Antibody Fv variants against Bacteroides serine O-acetyltransferase

A lysine on a loop, near a tyrosine and a patch of hydrophobic strand residues, marked this site on the Bacteroides serine O-acetyltransferase. All structures and binding outcomes here were computed rather than measured.

Target sequence: MCSYRGGGVNIHHGWGTIVLAERIGENFSVYQNVTVGYGKDGKPSIGNHVSIYSGAVVFGGITIGDHVRIAANTVVRTDIPPHSLVYGNPAVIVH

Starting Fv: VH: EVQLQQSGAELVRPGALVKLSCKASGFTFTDYNMHWVKQRPEQGLEWIGRIDPENGKTIYDPKFQGKASITADTSSNTAYLQLSSLTSEDTAVYYCARLGFVLIGIGLDYWGQGTSVTVSS VL: DIQMTQSPASLSVSVGETVTITCRASENINGELAWYQQKQGKSPQLLVYAASKLADGVPSRFSGSGSGTQYSLKINSLQSEDFGNYYCQHANPSIPLTFGGGTKLEIK

The predicted pose of the binder on its target:
């Protein structure tokens, strides 16, 4: 279940996807087998126009900036600046 | 498996300082926040504060600001609660607890056995 | 600061009865609520997290519910081991956590 403020959530093949966020901006897209949830310091705050692709894992009280794309099977544990592409584990941020 | 072993009972005088310990085992200490909770005789639970052992950052209930100091030693997997300027209002059992986080929520999932602090003149 | 108001303060009931304990938050807490049980002379134990999810090993006769500012813990078909104190707590890792005042559940 998602705890959020904002509109325009798009869930593509939401099997195995759980999204618990402090905030979710507009036009959020999420695919299957994605986990967005608690770390020890809270839940992620997700900006506008963010996409999280299949198998990605996003944890903790971090901020995901506007227009971020998180590639499939990426593990995100840190703040992500706006307009970034993020991939890998450990995550590589392309800003 | 997961255990939080607290230090023994304390009998102290007003105005003194006491430092309580909570030794963690059975999990990676730096992965979890450690919380402290006060319970006066025949009273409810009061949250004191917590520490993130990974970075040392703390949060306190305003009522305990200046009274309580929480620290952690990652080399010994031990959290500490220091109480200063003790008064009779500090007579209580003090619990440490681990903040568990699972996919969909959080809660204090493992608790120490409690340490009794008695402040008497 | 979020205040948690728990009721009733005490309740005297018989084994086999169904009990409901309530907890009201001073503002919307979006289901970020945990319930704890504390038996006489023991440490508290987590019963419920996320308002409605049972912690591991908790019997199915316990259930949590609620949203917004109003939450409840229900115990169906009370057992002798269920007597003790119950506490709700606003459970958010980013801000001070607040316990309710507690409910003492006693055998009639």
């Amino acid at each position: 279940m998602c705890s959020y403020r904002g509109g325009g959530v798009n869930i593509h093949h939401g099997w195995g996807t759980i999204v618990l966020a402090e905030r979710i901006g507009e036009n959020f897209s999420v695919y299957q087998n994605v986990t967005v949830g608690y770390g020890k310091d809270g839940k992620p705050s997700i900006g506008n126009h963010v996409s999280i692709y299949s198998g990605a894992v996003v944890f903790g009280g971090i901020t995901i900036g506007d227009h971020v794309r998180i590639a499939a099977n990426t593990v995100v544990r840190t703040d992500i600046p706006p307009h970034s592409l993020v991939y890998g584990n450990p995550a590589v941020i392309v800003h | 498996e997961v255990q939080l072993q607290q230090s023994g009972a304390e009998l102290v005088r007003p105005g003194a300082l006491v430092k309580l310990s909570c030794k963690a085992s059975g999990f990676t200490f730096t992965d979890y926040n450690m919380h402290w909770v006060k319970q006066r005789p025949e009273q409810g639970l009061e949250w004191i504060g917590r520490i993130d052992p990974e970075n040392g950052k703390t949060i306190y209930d305003p009522k305990f600001q200046g009274k309580a100091s929480i620290t952690a030693d990652t080399s010994s997997n031990t959290a500490y609660l220091q109480l200063s300027s003790l008064t009779s209002e500090d007579t209580a059992v003090y619990y440490c607890a681990r903040l568990g986080f699972v996919l969909i929520g959080i809660g204090l999932d493992y608790w120490g056995q409690g340490t009794s602090v008695t402040v008497s003149s | 600061d979020i205040q948690m108001t728990q009721s009733p303060a005490s309740l005297s009931v018989s084994v086999g009865e169904t009990v409901t304990i309530t907890c009201r938050a001073s503002e919307n807490i979006n289901g970020e609520l945990a319930w704890y049980q504390q038996k006489q002379g023991k440490s508290p134990q987590l019963l419920v997290y996320a308002a409605s999810k049972l912690a591991d090993g908790v019997p199915s006769r316990f259930s949590g519910s609620g949203s917004g500012t109003q939450y409840s813990l229900k115990i169906n078909s009370l057992q002798s081991e269920d007597f003790g104190n119950y506490y709700c707590q606003h459970a958010n890792p980013s801000i001070p956590l607040t316990f309710g005042g507690g409910t003492k559940l006693e055998i009639k």

Numbering runs sequentially along each chain, without an antibody scheme. Each variant was built on and compared with the reference, the best design up to that point.

The variant with heavy-chain aspartate 52 to tyrosine was predicted to underperform the reference by far. Asp52 had packed against target Lys40 and formed a salt bridge with it, whereas the variant had no reliable pose. A bulky, neutral ring probably could not replace that charge pairing.

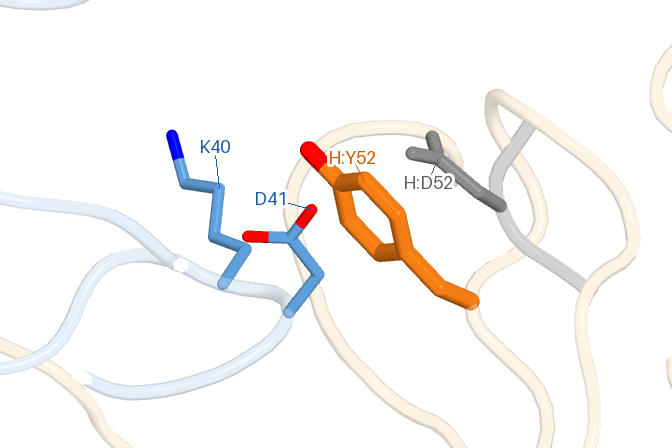
Heavy-chain aspartate 52 to tyrosine beside target Lys40 and Asp41, with the old side chain gray, the new one orange and the target blue. Here and below, any dashes link polar atoms that lie close in one sampled model; the discussion ignores those that don't recur across predictions.

With heavy-chain asparagine 33 to aspartate and light-chain glutamate 32 to tyrosine, the modelled interaction was severely undermined. Asn33 had hydrogen-bonded to the target's Lys40 backbone, while Glu32 had bonded to target Tyr38 and paired with Lys43. No convincing pose emerged. Aspartate lacks the amide donor and tyrosine the charge, so either could have been responsible.

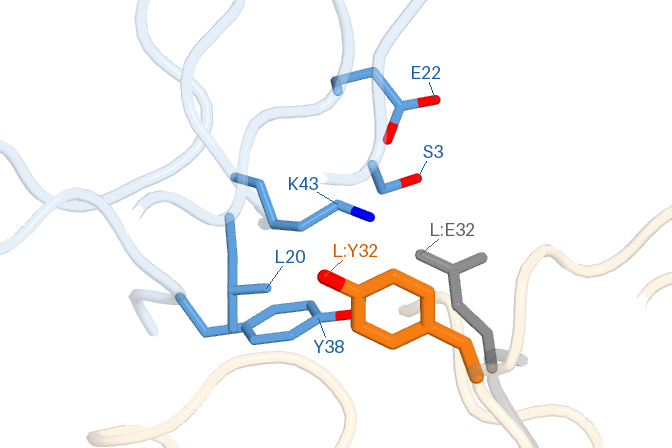
Light-chain glutamate 32 to tyrosine, overlaid on the earlier pose, near target Tyr38 and Lys43.

For heavy-chain aspartate 52 to serine with phenylalanine 101 to aspartate, predicted binding worsened sharply. The mutations removed the salt bridge to target Lys40 and the ring lying against Gly39 and Lys40. The variant could not be placed reliably, suggesting that a new acid elsewhere was no substitute.

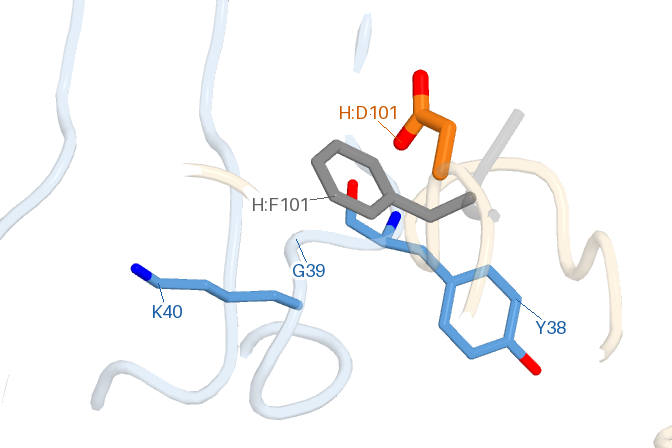
Heavy-chain phenylalanine 101 to aspartate, overlaid on the earlier pose, near target Tyr38, Gly39 and Lys40.

Given heavy-chain aspartate 31 to tyrosine and leucine 103 to tyrosine, the Fv was predicted to be an essentially unchanged partner. Position 31 still only grazed target Lys40. Tyr103 kept the leucine's packing on target Thr35 and Phe59, reached Val57 and made a backbone hydrogen bond with Tyr38. Light-chain Pro93 lost its contact with that tyrosine, perhaps offsetting the gains.

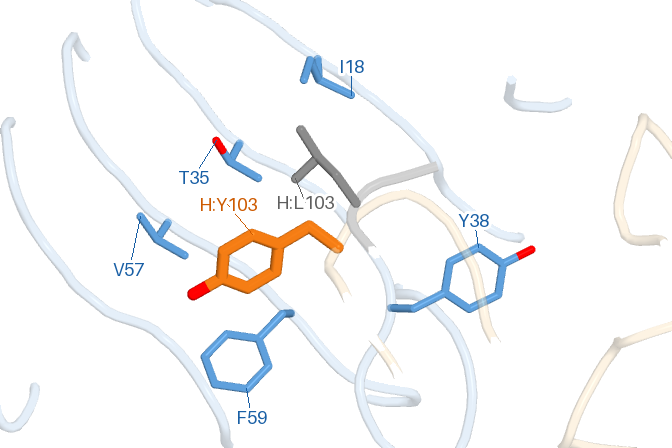
Heavy-chain leucine 103 to tyrosine among target Thr35, Tyr38, Val57 and Phe59.

Heavy-chain isoleucine 106 to valine with light-chain serine 94 to arginine did not appreciably change predicted binding. The smaller valine still packed on target Tyr38. Arg94 traded a hydrogen bond to the target's Asp41 backbone for contact with Gly61. The starting design remained the reference.

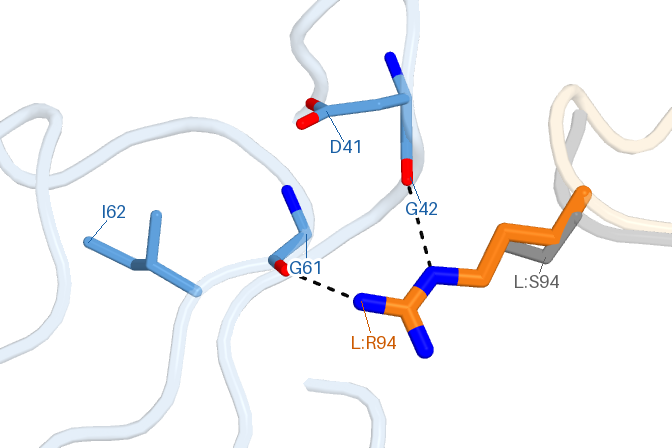
Light-chain serine 94 to arginine near target Asp41 and Gly61.

The variant combining heavy-chain aspartate 31 to tryptophan, asparagine 33 to isoleucine and aspartate 52 to glutamine with light-chain asparagine 30 to leucine fell far behind in predicted binding. It had no dependable pose. Heavy-chain 31 and light-chain 30 had been peripheral, so losing the polar grip of Asn33 and Asp52 on target Lys40 seemed the likelier cause.

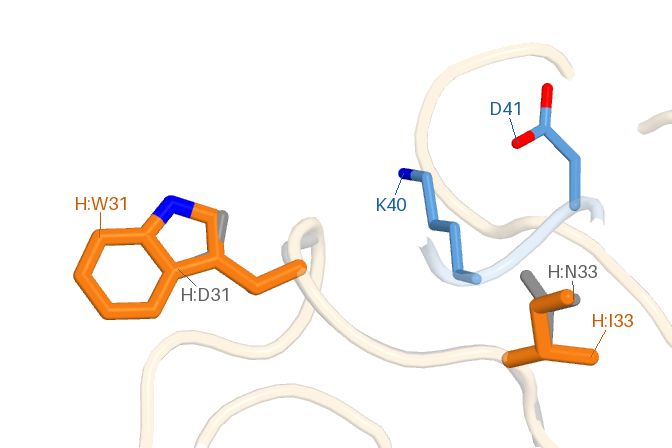
Heavy-chain aspartate 31 to tryptophan and asparagine 33 to isoleucine, overlaid on the earlier pose, near target Lys40 and Asp41.

With heavy-chain valine 102 to lysine, leucine 103 to proline and isoleucine 104 to leucine, plus light-chain serine 94 to arginine, the modelled interaction was reinforced. Pro103 kept target Thr35 and gained a backbone hydrogen bond with Tyr38, while heavy-chain Phe101 took over the packing on Phe59. Leu104 kept target Leu20 but not Ile18, Lys102 stayed marginal, and Arg94 retained the bond to the Asp41 backbone. Proline may have stiffened the loop favorably, although no mutation could be credited alone. All four were carried forward.

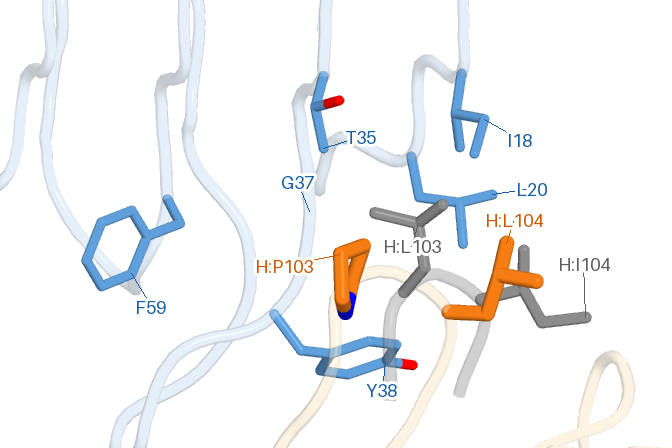
Heavy-chain leucine 103 to proline and isoleucine 104 to leucine near target Leu20, Thr35, Tyr38 and Phe59.

For heavy-chain phenylalanine 101 to tyrosine with light-chain isoleucine 95 to serine, predicted binding improved. Tyr101 preserved the aromatic packing along target Tyr38, Gly39 and Lys40, though it missed Phe59 in this model, and light-chain Glu32 gained packing on Tyr38. Position 95 made no lasting contact either way. The source of the gain was unclear, and both mutations entered the reference.

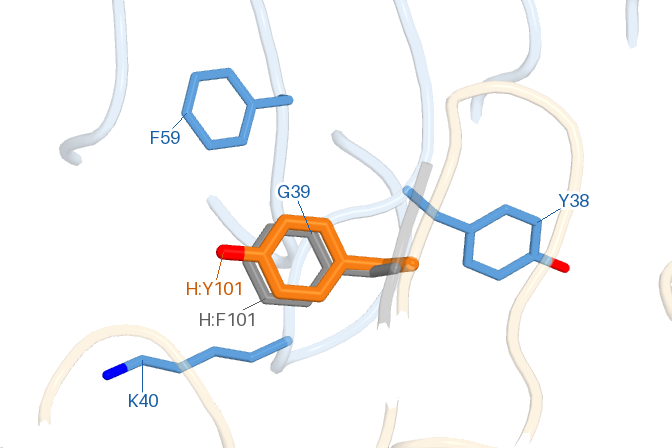
Heavy-chain phenylalanine 101 to tyrosine beside target Tyr38, Gly39, Lys40 and Phe59.

Light-chain lysine 53 to arginine left the Fv about as tight a partner in the prediction. Neither side chain steadily engaged the target, and the charge was conserved. The mutation was not kept.

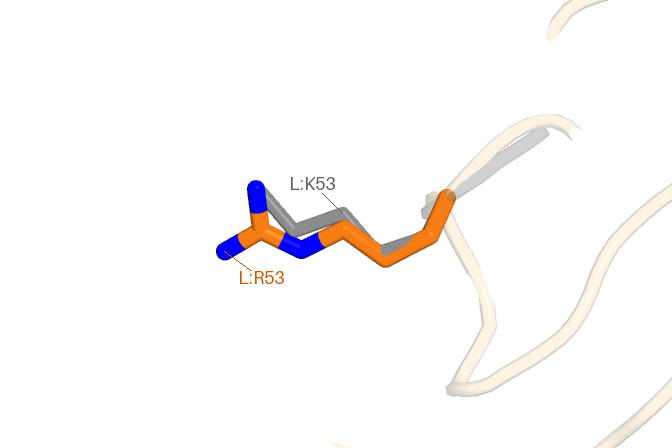
Light-chain lysine 53 to arginine, with no target residue close enough to draw.

Heavy-chain aspartate 31 to asparagine and leucine 104 to glutamate, with light-chain glutamate 32 to histidine and arginine 94 to serine, hurt predicted binding badly. Asn31 remained peripheral. Glu104 put a charge against hydrophobic target Leu20, where the leucine had touched Met1 in this comparison. His32 kept its hold on target Tyr38 but lost the salt bridge to Lys43, and Ser94 lost one to Glu22. Any of these charge changes may have contributed.

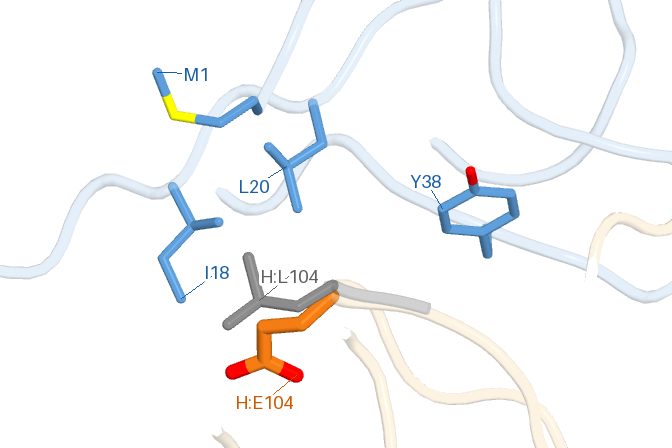
Heavy-chain leucine 104 to glutamate near target Met1, Ile18 and Leu20.

The variant with light-chain glycine 31 to asparagine was predicted to outbind the reference, and replaced it. Neither residue contacted the target steadily, and light-chain Pro93 lost its packing on target Asp41, so the contacts did not explain the gain.

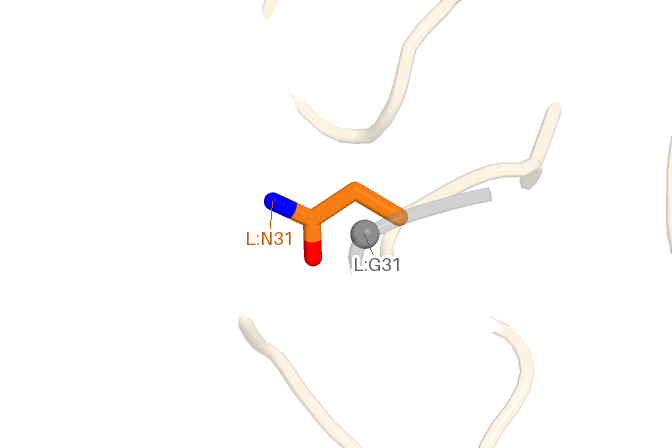
Light-chain glycine 31 to asparagine, with no target residue close enough to draw.

Light-chain arginine 94 to serine, on its own, undermined the modelled interaction. Arginine had only brushed target Glu22 and Asp41, and serine made no lasting contact. Even loosely held, a positive charge may have suited these acidic neighbors, although its earlier introduction alongside heavy-chain Val106 had brought no net gain.

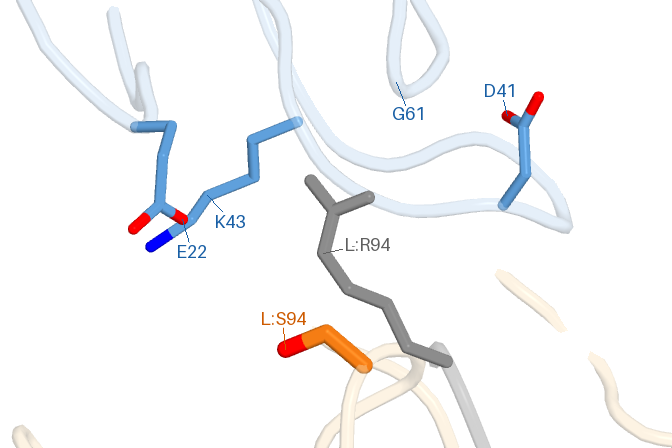
Light-chain arginine 94 to serine near target Glu22 and Asp41.

For heavy-chain asparagine 33 to lysine with leucine 104 to tryptophan, predicted binding worsened greatly. Asn33 had held target Lys40 and Leu104 had rested on Leu20, but the variant found no reliable pose. Repulsion between the lysines or crowding by tryptophan could have been the cause.

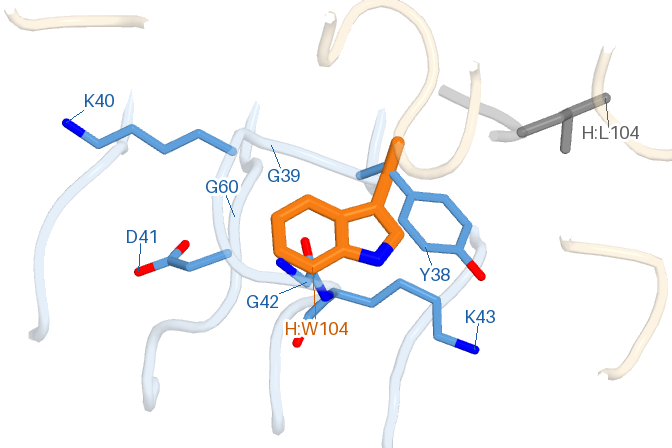
Heavy-chain leucine 104 to tryptophan, overlaid on the earlier pose, near target Tyr38 through Lys43.

Heavy-chain glycine 105 to arginine made the Fv a much looser partner in the prediction. Glycine had grazed target Tyr38, while arginine found no steady contact. Heavy-chain Tyr101 lost the packing on target Phe59 that it showed in the reference, though other contacts appeared. The loop may have depended on glycine's small size or backbone freedom.

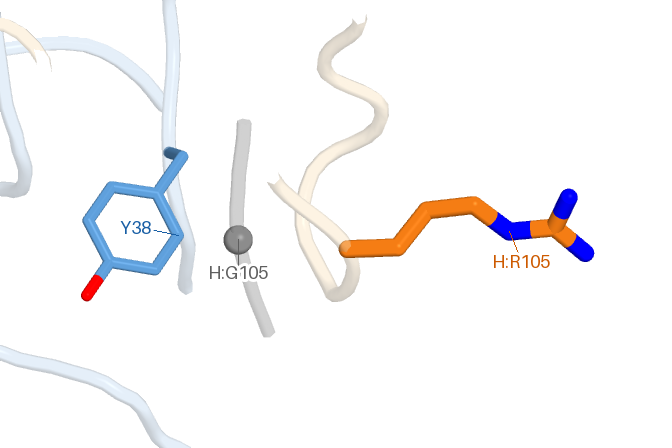
Heavy-chain glycine 105 to arginine near target Tyr38.

Heavy-chain lysine 102 to methionine with light-chain proline 93 to methionine hurt predicted binding severely. Position 102 stayed marginal. Met93 kept the proline's contacts with target Tyr38 and Gly42 and added Lys40, but light-chain Glu32 stopped packing on Tyr38. Losing proline's rigidity or lysine's charge might have outweighed the extra reach.

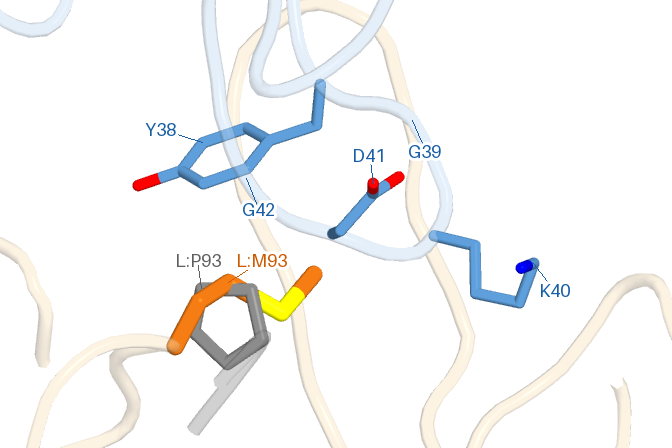
Light-chain proline 93 to methionine beside target Tyr38, Lys40 and Gly42.

The best design overall carried heavy-chain Tyr101, Lys102, Pro103 and Leu104 with light-chain Asn31, Arg94 and Ser95. It was predicted to bind far better than the starting Fv, with moderate confidence in the modelled interface.

Final Fv: VH: EVQLQQSGAELVRPGALVKLSCKASGFTFTDYNMHWVKQRPEQGLEWIGRIDPENGKTIYDPKFQGKASITADTSSNTAYLQLSSLTSEDTAVYYCARLGYKPLGIGLDYWGQGTSVTVSS VL: DIQMTQSPASLSVSVGETVTITCRASENINNELAWYQQKQGKSPQLLVYAASKLADGVPSRFSGSGSGTQYSLKINSLQSEDFGNYYCQHANPRSPLTFGGGTKLEIK

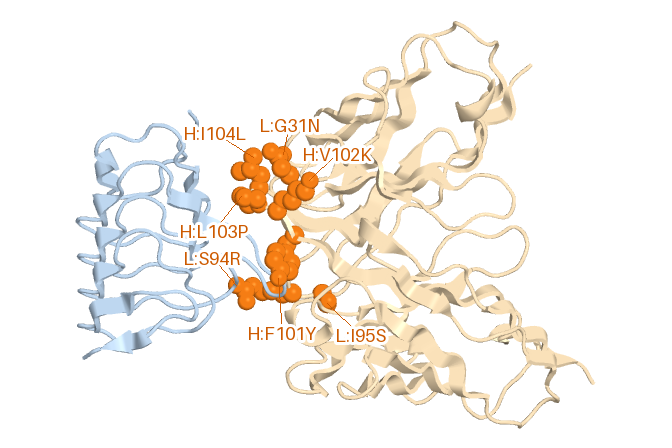
The final complex, with the target pale blue, the binder pale orange and side chains differing from the start as orange spheres.

The predictions favored surrounding target Lys40 with acids at heavy-chain 52 and 54, an amide at 33 and an aromatic ring at 101. Around target Tyr38 they favored light-chain Glu32 and Pro93, a branched hydrophobic residue at heavy-chain 106 and a backbone hydrogen bond from Pro103. Target Leu20 appeared to suit an aliphatic side chain at heavy-chain 104. Light-chain Arg94 and Asn31 were preferred despite little or no steady contact.

The clearest things to avoid, according to the models, were tyrosine at heavy-chain 52 and arginine in place of Gly105. Replacing heavy-chain Asn33 or light-chain Glu32 or Pro93, or putting charge or bulk at heavy-chain 104, also fared poorly, though only in combination with other mutations.